The target is a predicted nuclease of the RNase H fold, HicB family, from Paracoccaceae, and the sequence shown may be only one domain of it. The site poses a mixed chemical problem. Strand residues such as Leu22, Phe33 and Ala34 to Ala36, with Ala45, Ala49 and Leu52 on a helix, offer a shallow, greasy surface with few deep features. Around it sit acids, Asp17, Glu18, Asp37, Glu48 and Glu58, and a small basic patch at His15 and Lys16. A binder has to cover the greasy part while answering the charges at its rim.

Target sequence: MSVGKEMRCYTAIVHKDEGSALGLTFLDLPGCFAAADGWADVQRAAVEALDLWFEDAEDVEPEALDVIRARPEVQAQIAAGATSVTVPWRRR

The binder is a nanobody, numbered here by simple count along the chain, not by an antibody scheme. Its starting model showed no dependable placement on the target.

Starting binder: QVQLVESGGGLVQAGASLRLSCAASGSTVNSKGSIIGWYRQAPGKQRELVAAIFSSGRVINYADSVKGRFTISRDRAKNMVYLQMNSLKPEDTAVYYCNFMNFGSPGAENSWGQGTQVTVSS

Co-folded model of the target and the binder:
């Protein structure tokens, strides 16, 4: 058993904006957003967003990826061309 | 750091309209990929997302409870974000907050306004 805080994986949908800008919405965390200047920054930006979100929000465990991918709304977003990413996160 | 000031709240009858304004200022307010969102919090409830928009003016999302009734928009030249609220219902009664998020370089920013009260009477 790890002495440190538990690693969790949250799933986000990536939305493209102007130029290389990317926005993320977290499927288990309504209202939690991240923004990145490009793909190289997505994981850093997502972790920062989760850090800020959980400073004031109730603890919410992420659903397993296979459960999330089975959701009809997620399948519809992927079919429409959206990209999902998995974001490892540990409470600071 | 971005500063946010909400305005336009008030007391109205069900079925009426209001337009909320969020005046944003600061050196990073137009940072690429930044997000301004409207959130609301009713007494005894958690704060919930209402709508969000990119700095570009592209709408990201609306809460299901407001789709078709509320419209978020942005005036980039004036650094204003608006929430047009039509067909208001008593359930829309809440304090409405504007939020600015920027997670790009340099440094992350997450700023909130003080809120504006919207009360919808039946």

Nothing here was measured: the structures are models, and each outcome comes from comparing how favorable the modelled interfaces looked.

The first design carried the mutations A52I, in CDR2, and F103M, in CDR3. Relative to the running best, which was then the starting binder, it was predicted to bind worse, and it was set aside. Neither the old nor the new side chains had a trustworthy position against the target, so the contacts cannot explain the result.

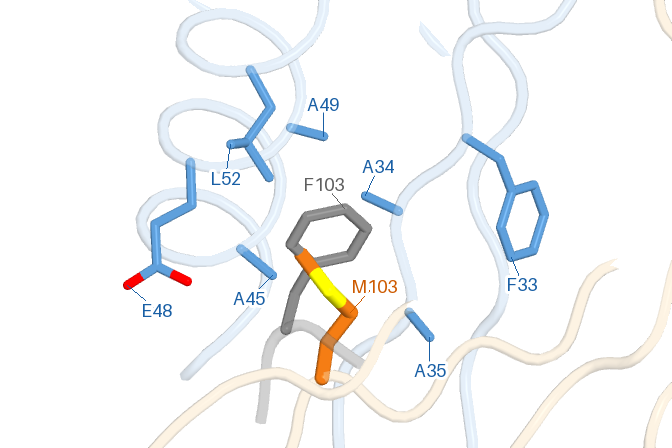
Close-up of F103M, with the old side chain in gray, the new one in orange, and target residues including Phe33, Ala45 and Leu52 in blue. Throughout, dashed lines are the polar contacts of just the one model drawn; only those that persist from model to model count as bonds in the text.

The next design combined G33L in CDR1 with S56F and R58Y in CDR2. The combined substitution was predicted to enhance affinity for the target by a large margin, and all three mutations were carried forward. Where the start had no reliable contacts, Leu33 now lay against the target's Ala35, Ala36 and Asp37, Phe56 covered Asp17, Ala21, Leu22 and Gly23, and Tyr58 both stacked against His15 and hydrogen-bonded to it. The added greasy and aromatic surface probably suited this site, though the three shares cannot be separated.

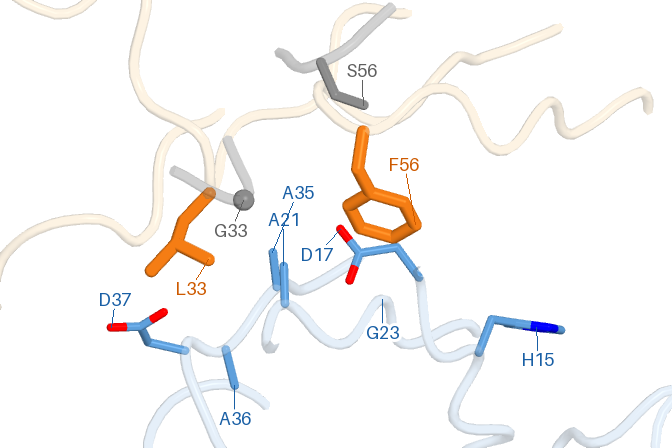
Close-up of S56F and G33L near the target's His15, Asp17, Ala21 and Ala35 to Asp37.

A108V, in CDR3, was then flagged as a possible affinity gain in the model, a plain one, and was kept. Ala108 had only grazed the target's helix at Glu48 and Leu52, whereas Val108 packed against both. The likely reason is size: valine offers more greasy surface to Leu52. Leu33 also picked up a contact with the target's Ala21.

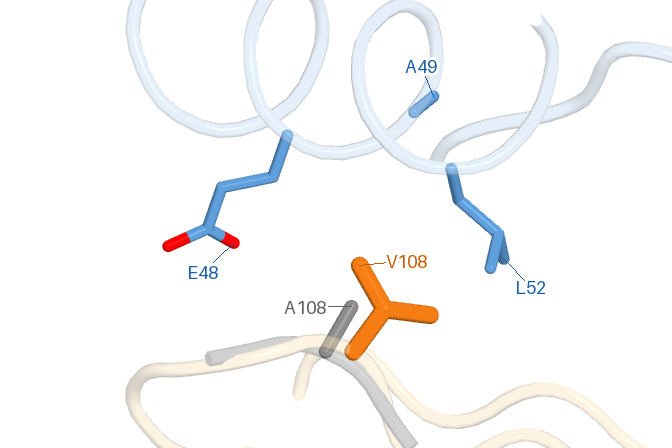
Close-up of A108V beside the target's Glu48, Ala49 and Leu52.

Next came F54M in CDR2 with G107P in CDR3. Once this variant was considered, predicted binding was expected to stay level with the running best, which was retained. Phe54 had packed on the target's Gly23 and Thr25; Met54 gave up Thr25 but reached Asp17 and Ala21. Pro107 lost the backbone hydrogen bond that Gly107 had made to Glu48. Nearby, Phe56 exchanged packing on Asp17, Leu22 and Gly23 for a backbone hydrogen bond to Asp17. Gains and losses may have offset each other, but the pair hides what each mutation did.

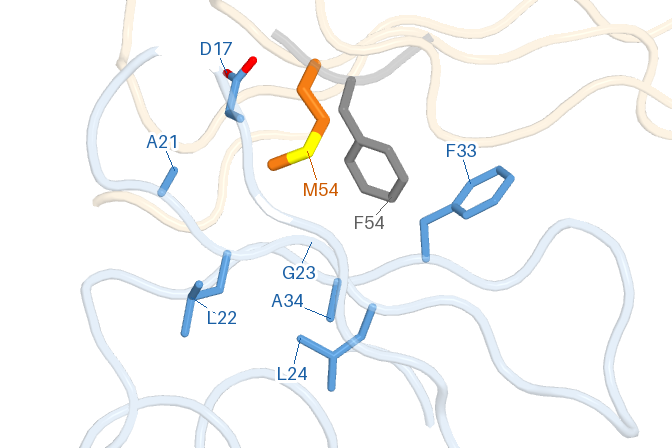
Close-up of F54M among target residues including Asp17, Ala21, Gly23 and Phe33.

Two CDR2 mutations followed together, F56S and I60L. Relative to the running best, the pair was predicted to bind about the same, and it was not adopted. Phe56 had covered the target's His15, Asp17, Leu22 and Gly23, while Ser56 kept only a hydrogen bond to Asp17. Leu60 held Ile60's contacts with Thr25 and Phe33 and added Gly23. Lys32 lost its hydrogen bond to Ser20. That so much aromatic contact could go without a predicted penalty suggests that Phe56 is not indispensable, unless Leu60 made up the difference.

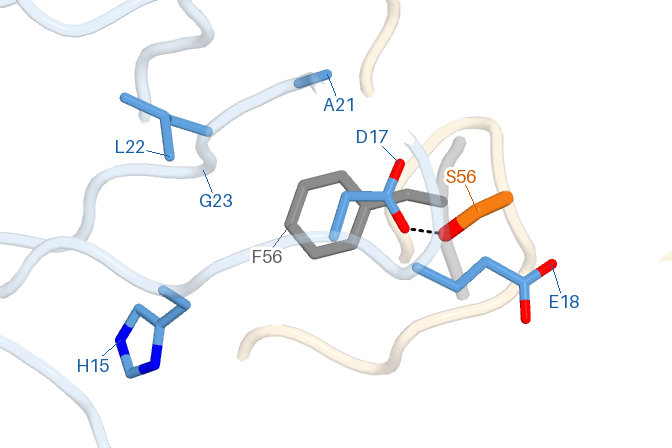
Close-up of F56S near the target's His15, Asp17, Leu22 and Gly23.

The F54Y substitution, again in CDR2, was predicted to reduce affinity for the target, so Phe54 stayed. Tyr54 still packed on the target's Gly23 and gained hydrogen bonds to Thr25 and to the backbone of Leu24. On contacts alone this looks like an improvement, so they do not account for the loss. One possibility is that placing a polar hydroxyl against this mostly greasy strand cost more than the new bonds returned.

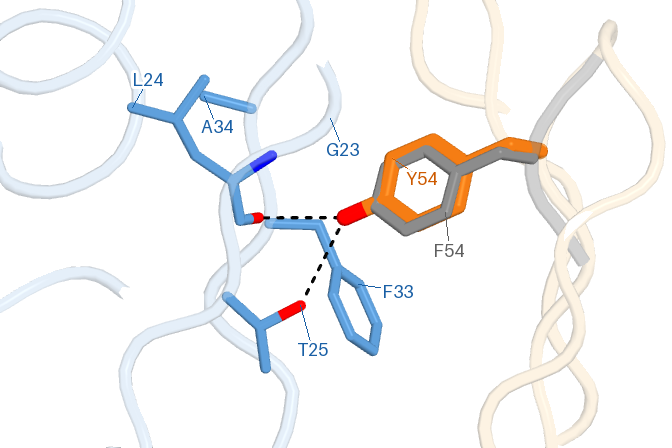
Close-up of F54Y beside the target's Gly23, Leu24, Thr25, Phe33 and Ala34.

K32W, in CDR1, drew a flag for possible affinity loss in the model, and the running best was unchanged. Lys32 had hydrogen-bonded to the target's Ser20 and formed a salt bridge with Asp37. Trp32 did neither, only brushing Ala21. Framework residues offered some compensation, with Tyr39 packing on Gly31 and Gln46 hydrogen-bonding to Glu58. The loss of a positive charge opposite Asp37 is the likely cause.

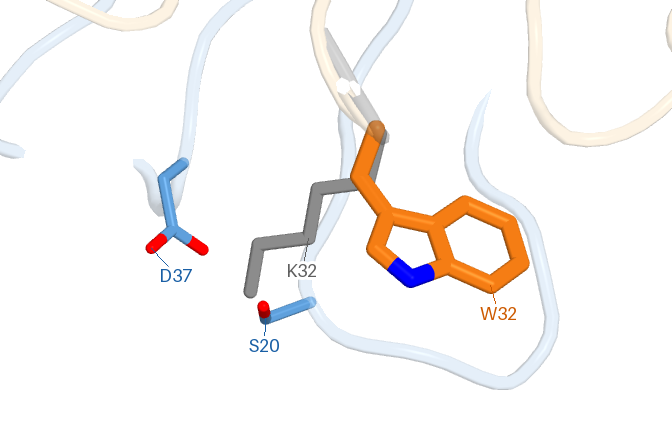
Close-up of K32W near the target's Ser20 and Asp37.

For F103I, in CDR3, binding of the binder to the target was expected to decrease greatly relative to the running best, which kept Phe103. The phenylalanine had spanned strand and helix, touching the target's Phe33, Ala34, Ala35, Ala45 and Ala49. Ile103 held the strand residues but lost both helix alanines. The whole binder shifted, and Lys32 and Leu33 lost contacts as well. Isoleucine is smaller and lacks the flat ring, so it probably could not bridge the two surfaces.

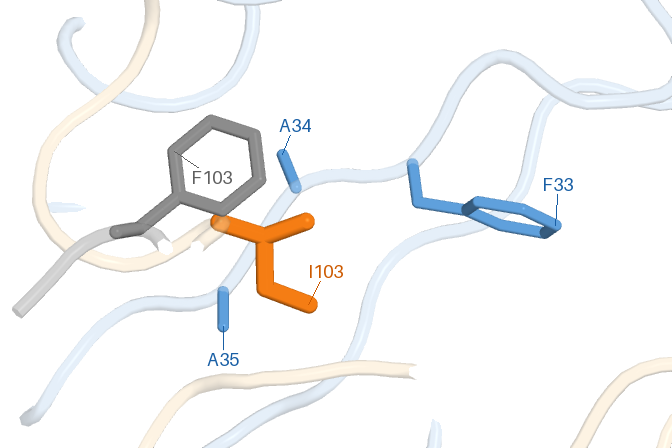
Close-up of F103I, with the old binder laid onto the new pose, beside the target's Phe33, Ala34 and Ala35.

F56S and I60L returned, this time joined by M101R in CDR3. Relative to the running best, the trio was predicted to bind far worse, and it was dropped. Met101 had touched the target's Phe33 and Leu52 only lightly; Arg101 packed on Leu52 and hydrogen-bonded to the backbone of Gly31. Since F56S and I60L without M101R had been predicted level, the arginine is the probable source of the loss in this setting. Its charge was likely a poor match for the greasy surface around Phe33 and Leu52, despite the added bond.

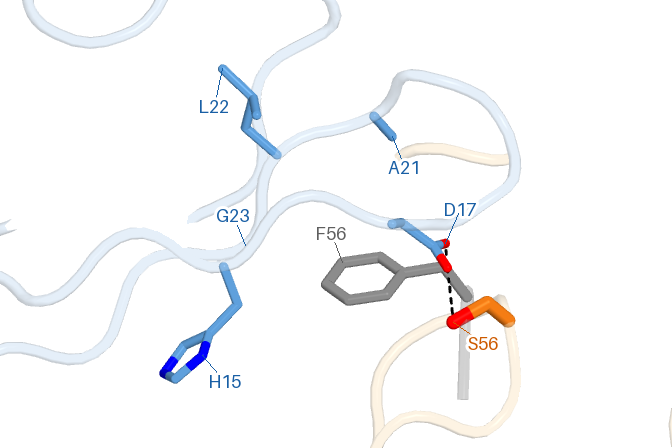
Close-up of F56S near the target's His15, Asp17, Ala21, Leu22 and Gly23.

The following design held F54V and Y58N in CDR2 and F103K in CDR3. The combined substitution was predicted to reduce affinity for the target severely, and the running best stood. Contacts from Phe54 to the target's Gly23 and Thr25, from Tyr58 to His15, and from Phe103 to the strand and helix all vanished, because the model no longer placed the binder dependably. A charged lysine in place of Phe103 would suit the alanine surface poorly, but all three mutations removed bulk or greasy character, and none can be blamed alone.

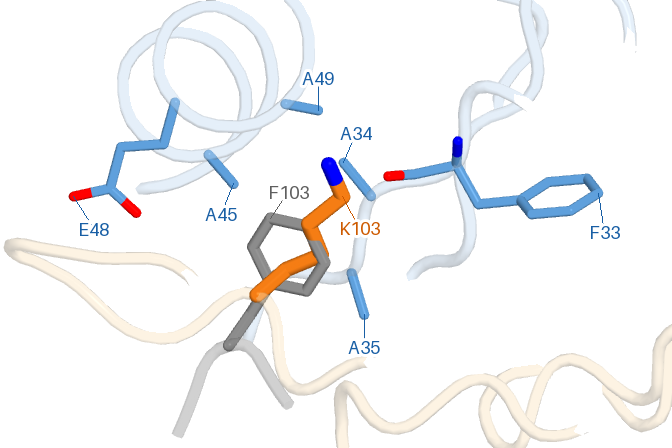
Close-up of F103K, with the variant laid onto the earlier design's pose, near target residues including Phe33, Ala45 and Ala49.

L33K in CDR1, I60F in CDR2 and G107H in CDR3 were tried together. The model flagged a possible affinity loss, and a large one, so none was kept. Lys33 still packed on the target's Ala35, Ala36 and Asp37 and formed its own salt bridge with Asp37, but neighboring Lys32 lost that same partnership along with its bond to Ser20. Phe60 kept Ile60's contacts with Thr25 and Phe33, while His107 had no stable contact. Two lysines competing for one acid may have contributed, though the mutations were not separated.

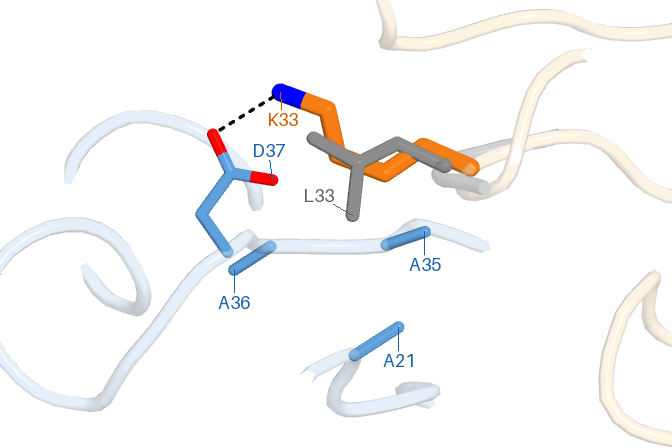
Close-up of L33K near the target's Ala21, Ala35, Ala36 and Asp37.

G107A, in CDR3, was considered alone. Binding was expected to stay level with the running best, and Gly107 was retained. The glycine's backbone hydrogen bond to the target's Glu48 disappeared, and Ala107 made no lasting contact in its place. The likely reading is that this single bond contributes little to the predicted interface.

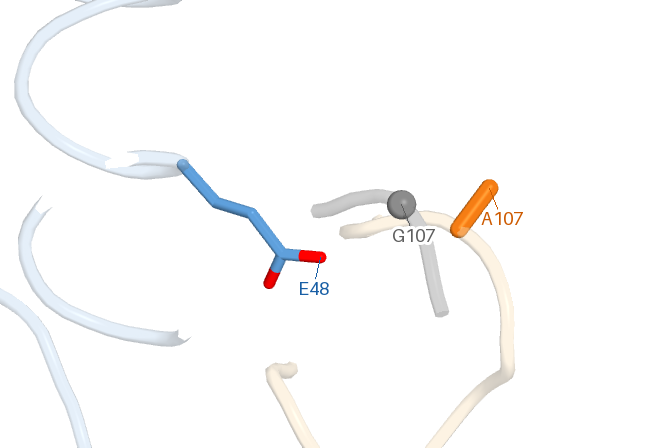
Close-up of G107A beside the target's Glu48.

Another three-part design brought L33I in CDR1 with M101L and F103D in CDR3. Relative to the running best, it was predicted to bind far worse, and it was rejected. The binder again lost its dependable placement, and with it Leu33's packing on the target's Ala21, Ala35, Ala36 and Asp37 and Phe103's on the strand and helix. Asp103 put a negative charge where an aromatic ring had met greasy residues, a probable contributor, but the other two mutations cannot be cleared.

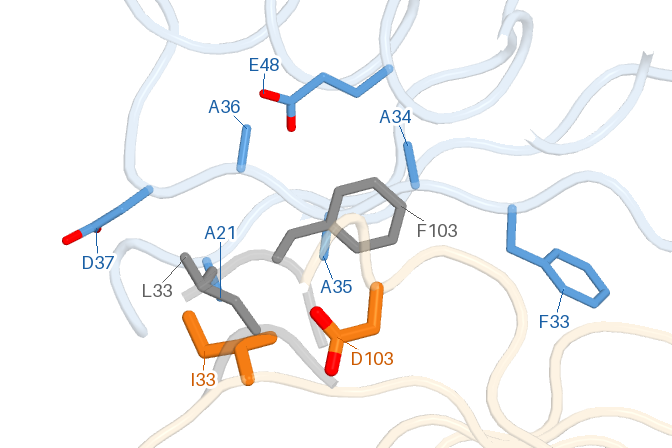
Close-up of L33I and F103D, with the variant laid onto the earlier design's pose, near target residues including Ala21, Phe33, Ala35 and Glu48.

F54M and I60L, both in CDR2, were next paired with each other. The combined substitution was predicted to enhance affinity for the target, a plain gain, and both were carried forward. Met54 packed on the target's Asp17, Ala21 and Gly23 in place of Phe54's Gly23 and Thr25. Leu60 kept Thr25 and Phe33 and added His15 and Gly23. Gln46 also engaged Glu58, and Ile35 reached Ala35, while Phe56 lost packing on Asp17, Leu22 and Gly23. Each mutation had earlier been part of a level pair, so the gain may rest on the two slimmer greasy side chains together.

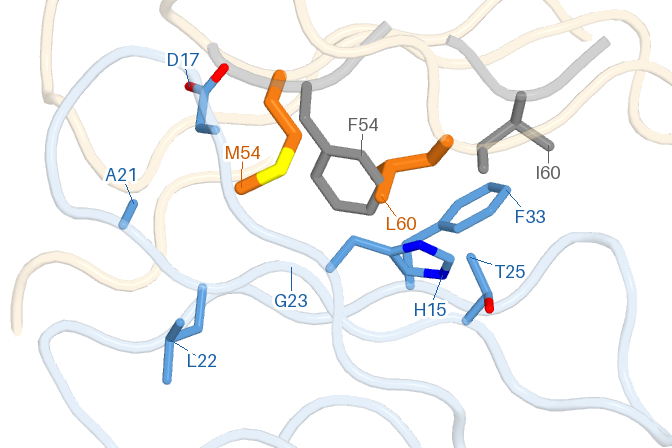
Close-up of F54M and I60L among target residues including His15, Asp17, Gly23 and Phe33.

Against this new running best, the CDR2 substitution Y58E was predicted to be neutral with respect to affinity for the target, and Tyr58 stayed. Glu58 of the binder lost the tyrosine's hydrogen bond to His15 but kept its packing on the target's His15, Lys16 and Asp17 and its backbone hydrogen bond to Asp17. That retained contact probably explains the even result.

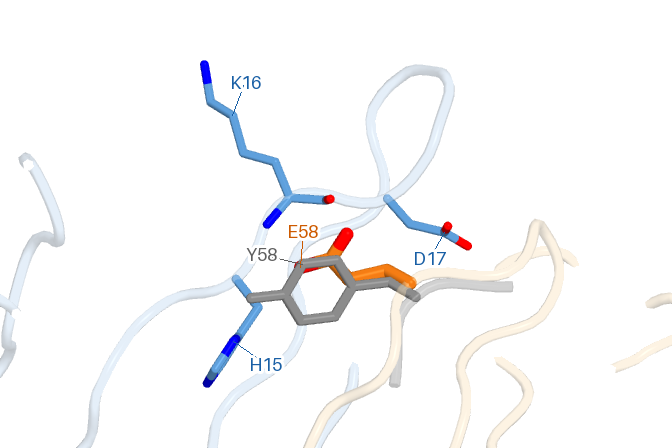
Close-up of Y58E near the target's His15, Lys16 and Asp17.

L33V, in CDR1, was flagged in the model as a possible no-op for affinity, and Leu33 was retained. Val33 still packed on the target's Ala35, Ala36 and Asp37, losing only Ala21, while Met54 gained Leu22. Both side chains are greasy and similar in size, which likely made the exchange easy to absorb.

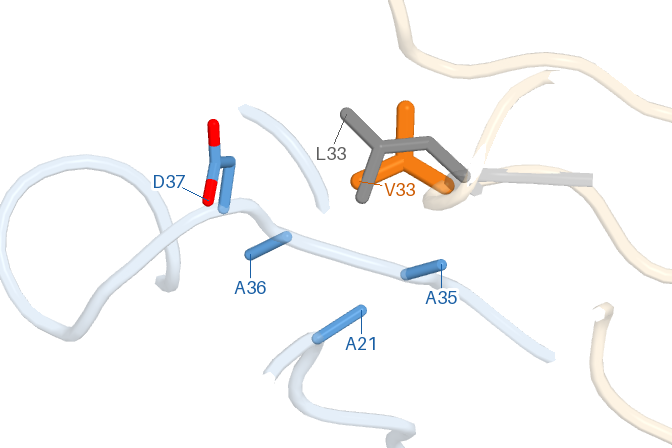
Close-up of L33V beside the target's Ala21, Ala35, Ala36 and Asp37.

The same CDR1 position changed again in L33Y, together with G57L in CDR2 and N110S in CDR3. Binding was expected to fall far below the running best, and nothing was carried over. Tyr33 gained a hydrogen bond to the target's Asp37 but lost Ala35. Leu57 lost Gly57's backbone hydrogen bond to Asp17, and neighboring Ser55 lost its own. Ser110 still packed on Leu52, as Asn110 had. Bulkier side chains at 33 and 57 may have disturbed the Asp17 contacts, but the design does not show which mattered.

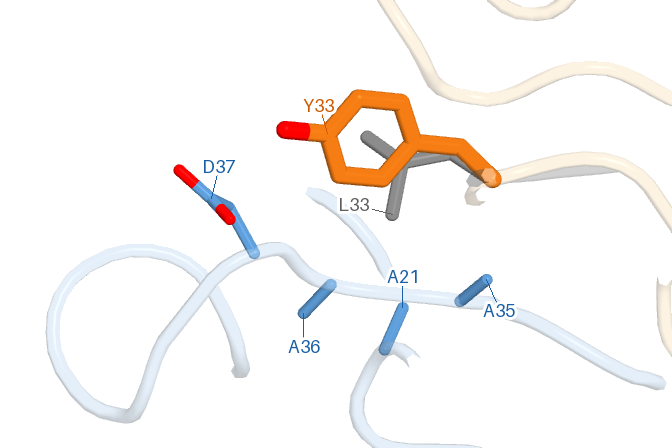
Close-up of L33Y near the target's Ala21, Ala35, Ala36 and Asp37.

K32R in CDR1, L60F in CDR2 and G107S in CDR3 came as a set. Relative to the running best, the set was predicted to bind worse, and it was left out. Arg32 preserved the salt bridge with the target's Asp37 but not the hydrogen bond to Ser20. Phe60 kept Gly23, Thr25 and Phe33 but lost His15, and Ser107 lost the backbone bond to Glu48. That last loss had been harmless with G107A, so the cause more likely lies with the other two, without being settled.

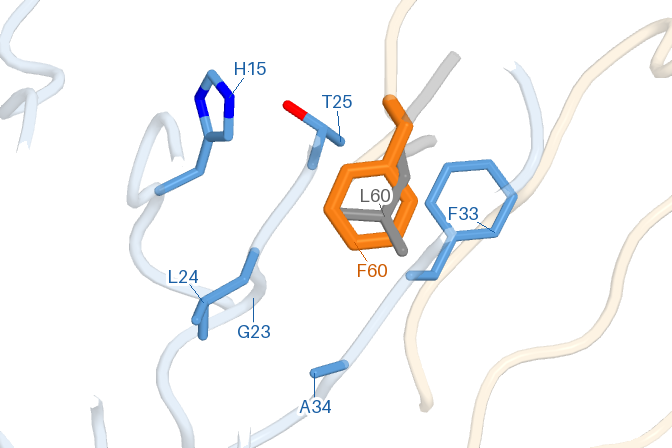
Close-up of L60F among target residues including His15, Gly23, Thr25 and Phe33.

M54F was then combined with Y58T, both in CDR2. The combined substitution was predicted to reduce affinity for the target, and the running best held. Phe54 kept Met54's contacts with Asp17, Ala21 and Gly23 and added Leu22 and Ala35. Thr58 retained only a hydrogen bond to Asp17, losing the tyrosine's packing on His15, Lys16 and Asp17, and Gly57's backbone bond to Asp17 went too. Threonine is probably too small to replace that packing, though the pairing leaves some doubt.

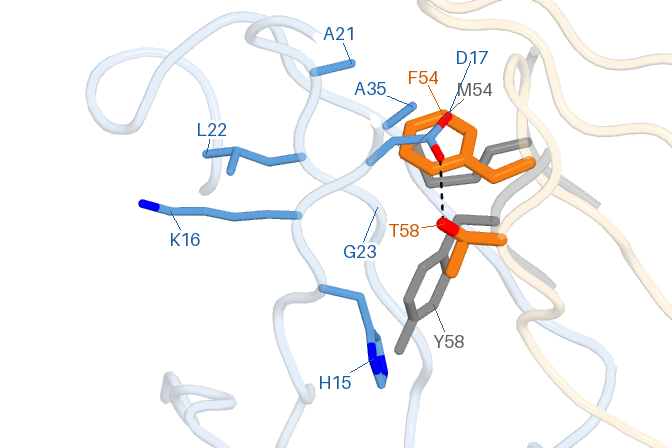
Close-up of M54F and Y58T near target residues including His15, Lys16, Asp17 and Leu22.

The overall best was therefore the design that paired F54M with I60L on top of G33L, S56F, R58Y and A108V. It was predicted to bind far better than the starting binder, with a confidently modelled interface.

Final binder: QVQLVESGGGLVQAGASLRLSCAASGSTVNSKLSIIGWYRQAPGKQRELVAAIMSFGYVLNYADSVKGRFTISRDRAKNMVYLQMNSLKPEDTAVYYCNFMNFGSPGVENSWGQGTQVTVSS

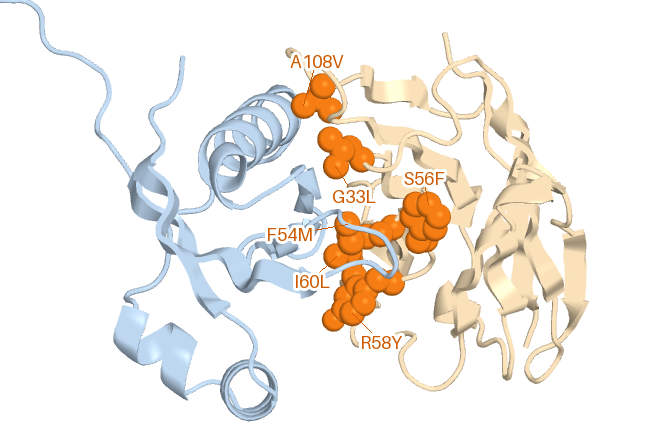
The whole final complex, with the target in pale blue, the binder in pale orange, and the side chains that differ from the start shown as orange spheres.

What the predictions favor is a greasy core with a few well-placed polar contacts around it. Phe103 is the clearest anchor: it lies against the target's Ala34, Ala35, Ala45 and Ala49, and even isoleucine there was predicted to cost a great deal. Designs with lysine or aspartate at 103 also fell far, though other mutations came with them. Position 108 favors valine over alanine for its contact with Glu48 and Leu52. Position 101 suits methionine, while arginine appeared costly.

In CDR1, position 33 wants a modest greasy side chain. Leucine and valine were predicted equivalent, while lysine, tyrosine and isoleucine appeared only in poor combinations. Position 32 wants a positive charge facing Asp37; tryptophan lost that, and arginine kept it but was tested only in a losing set.

In CDR2, methionine at 54 and leucine at 60 worked well as a pair over Gly23 and its neighbors, and tyrosine at 54 is best avoided. Position 58 needs a side chain large enough to pack on His15, Lys16 and Asp17. Tyrosine and glutamate both managed it, whereas threonine and asparagine came only in losing combinations. Phenylalanine at 56 arrived with a large gain but seems replaceable, and Gly107 tolerates alanine. The broader caution is that an added hydrogen bond was no guarantee of a better prediction: at 54 and 101, new polar contacts came with predicted losses.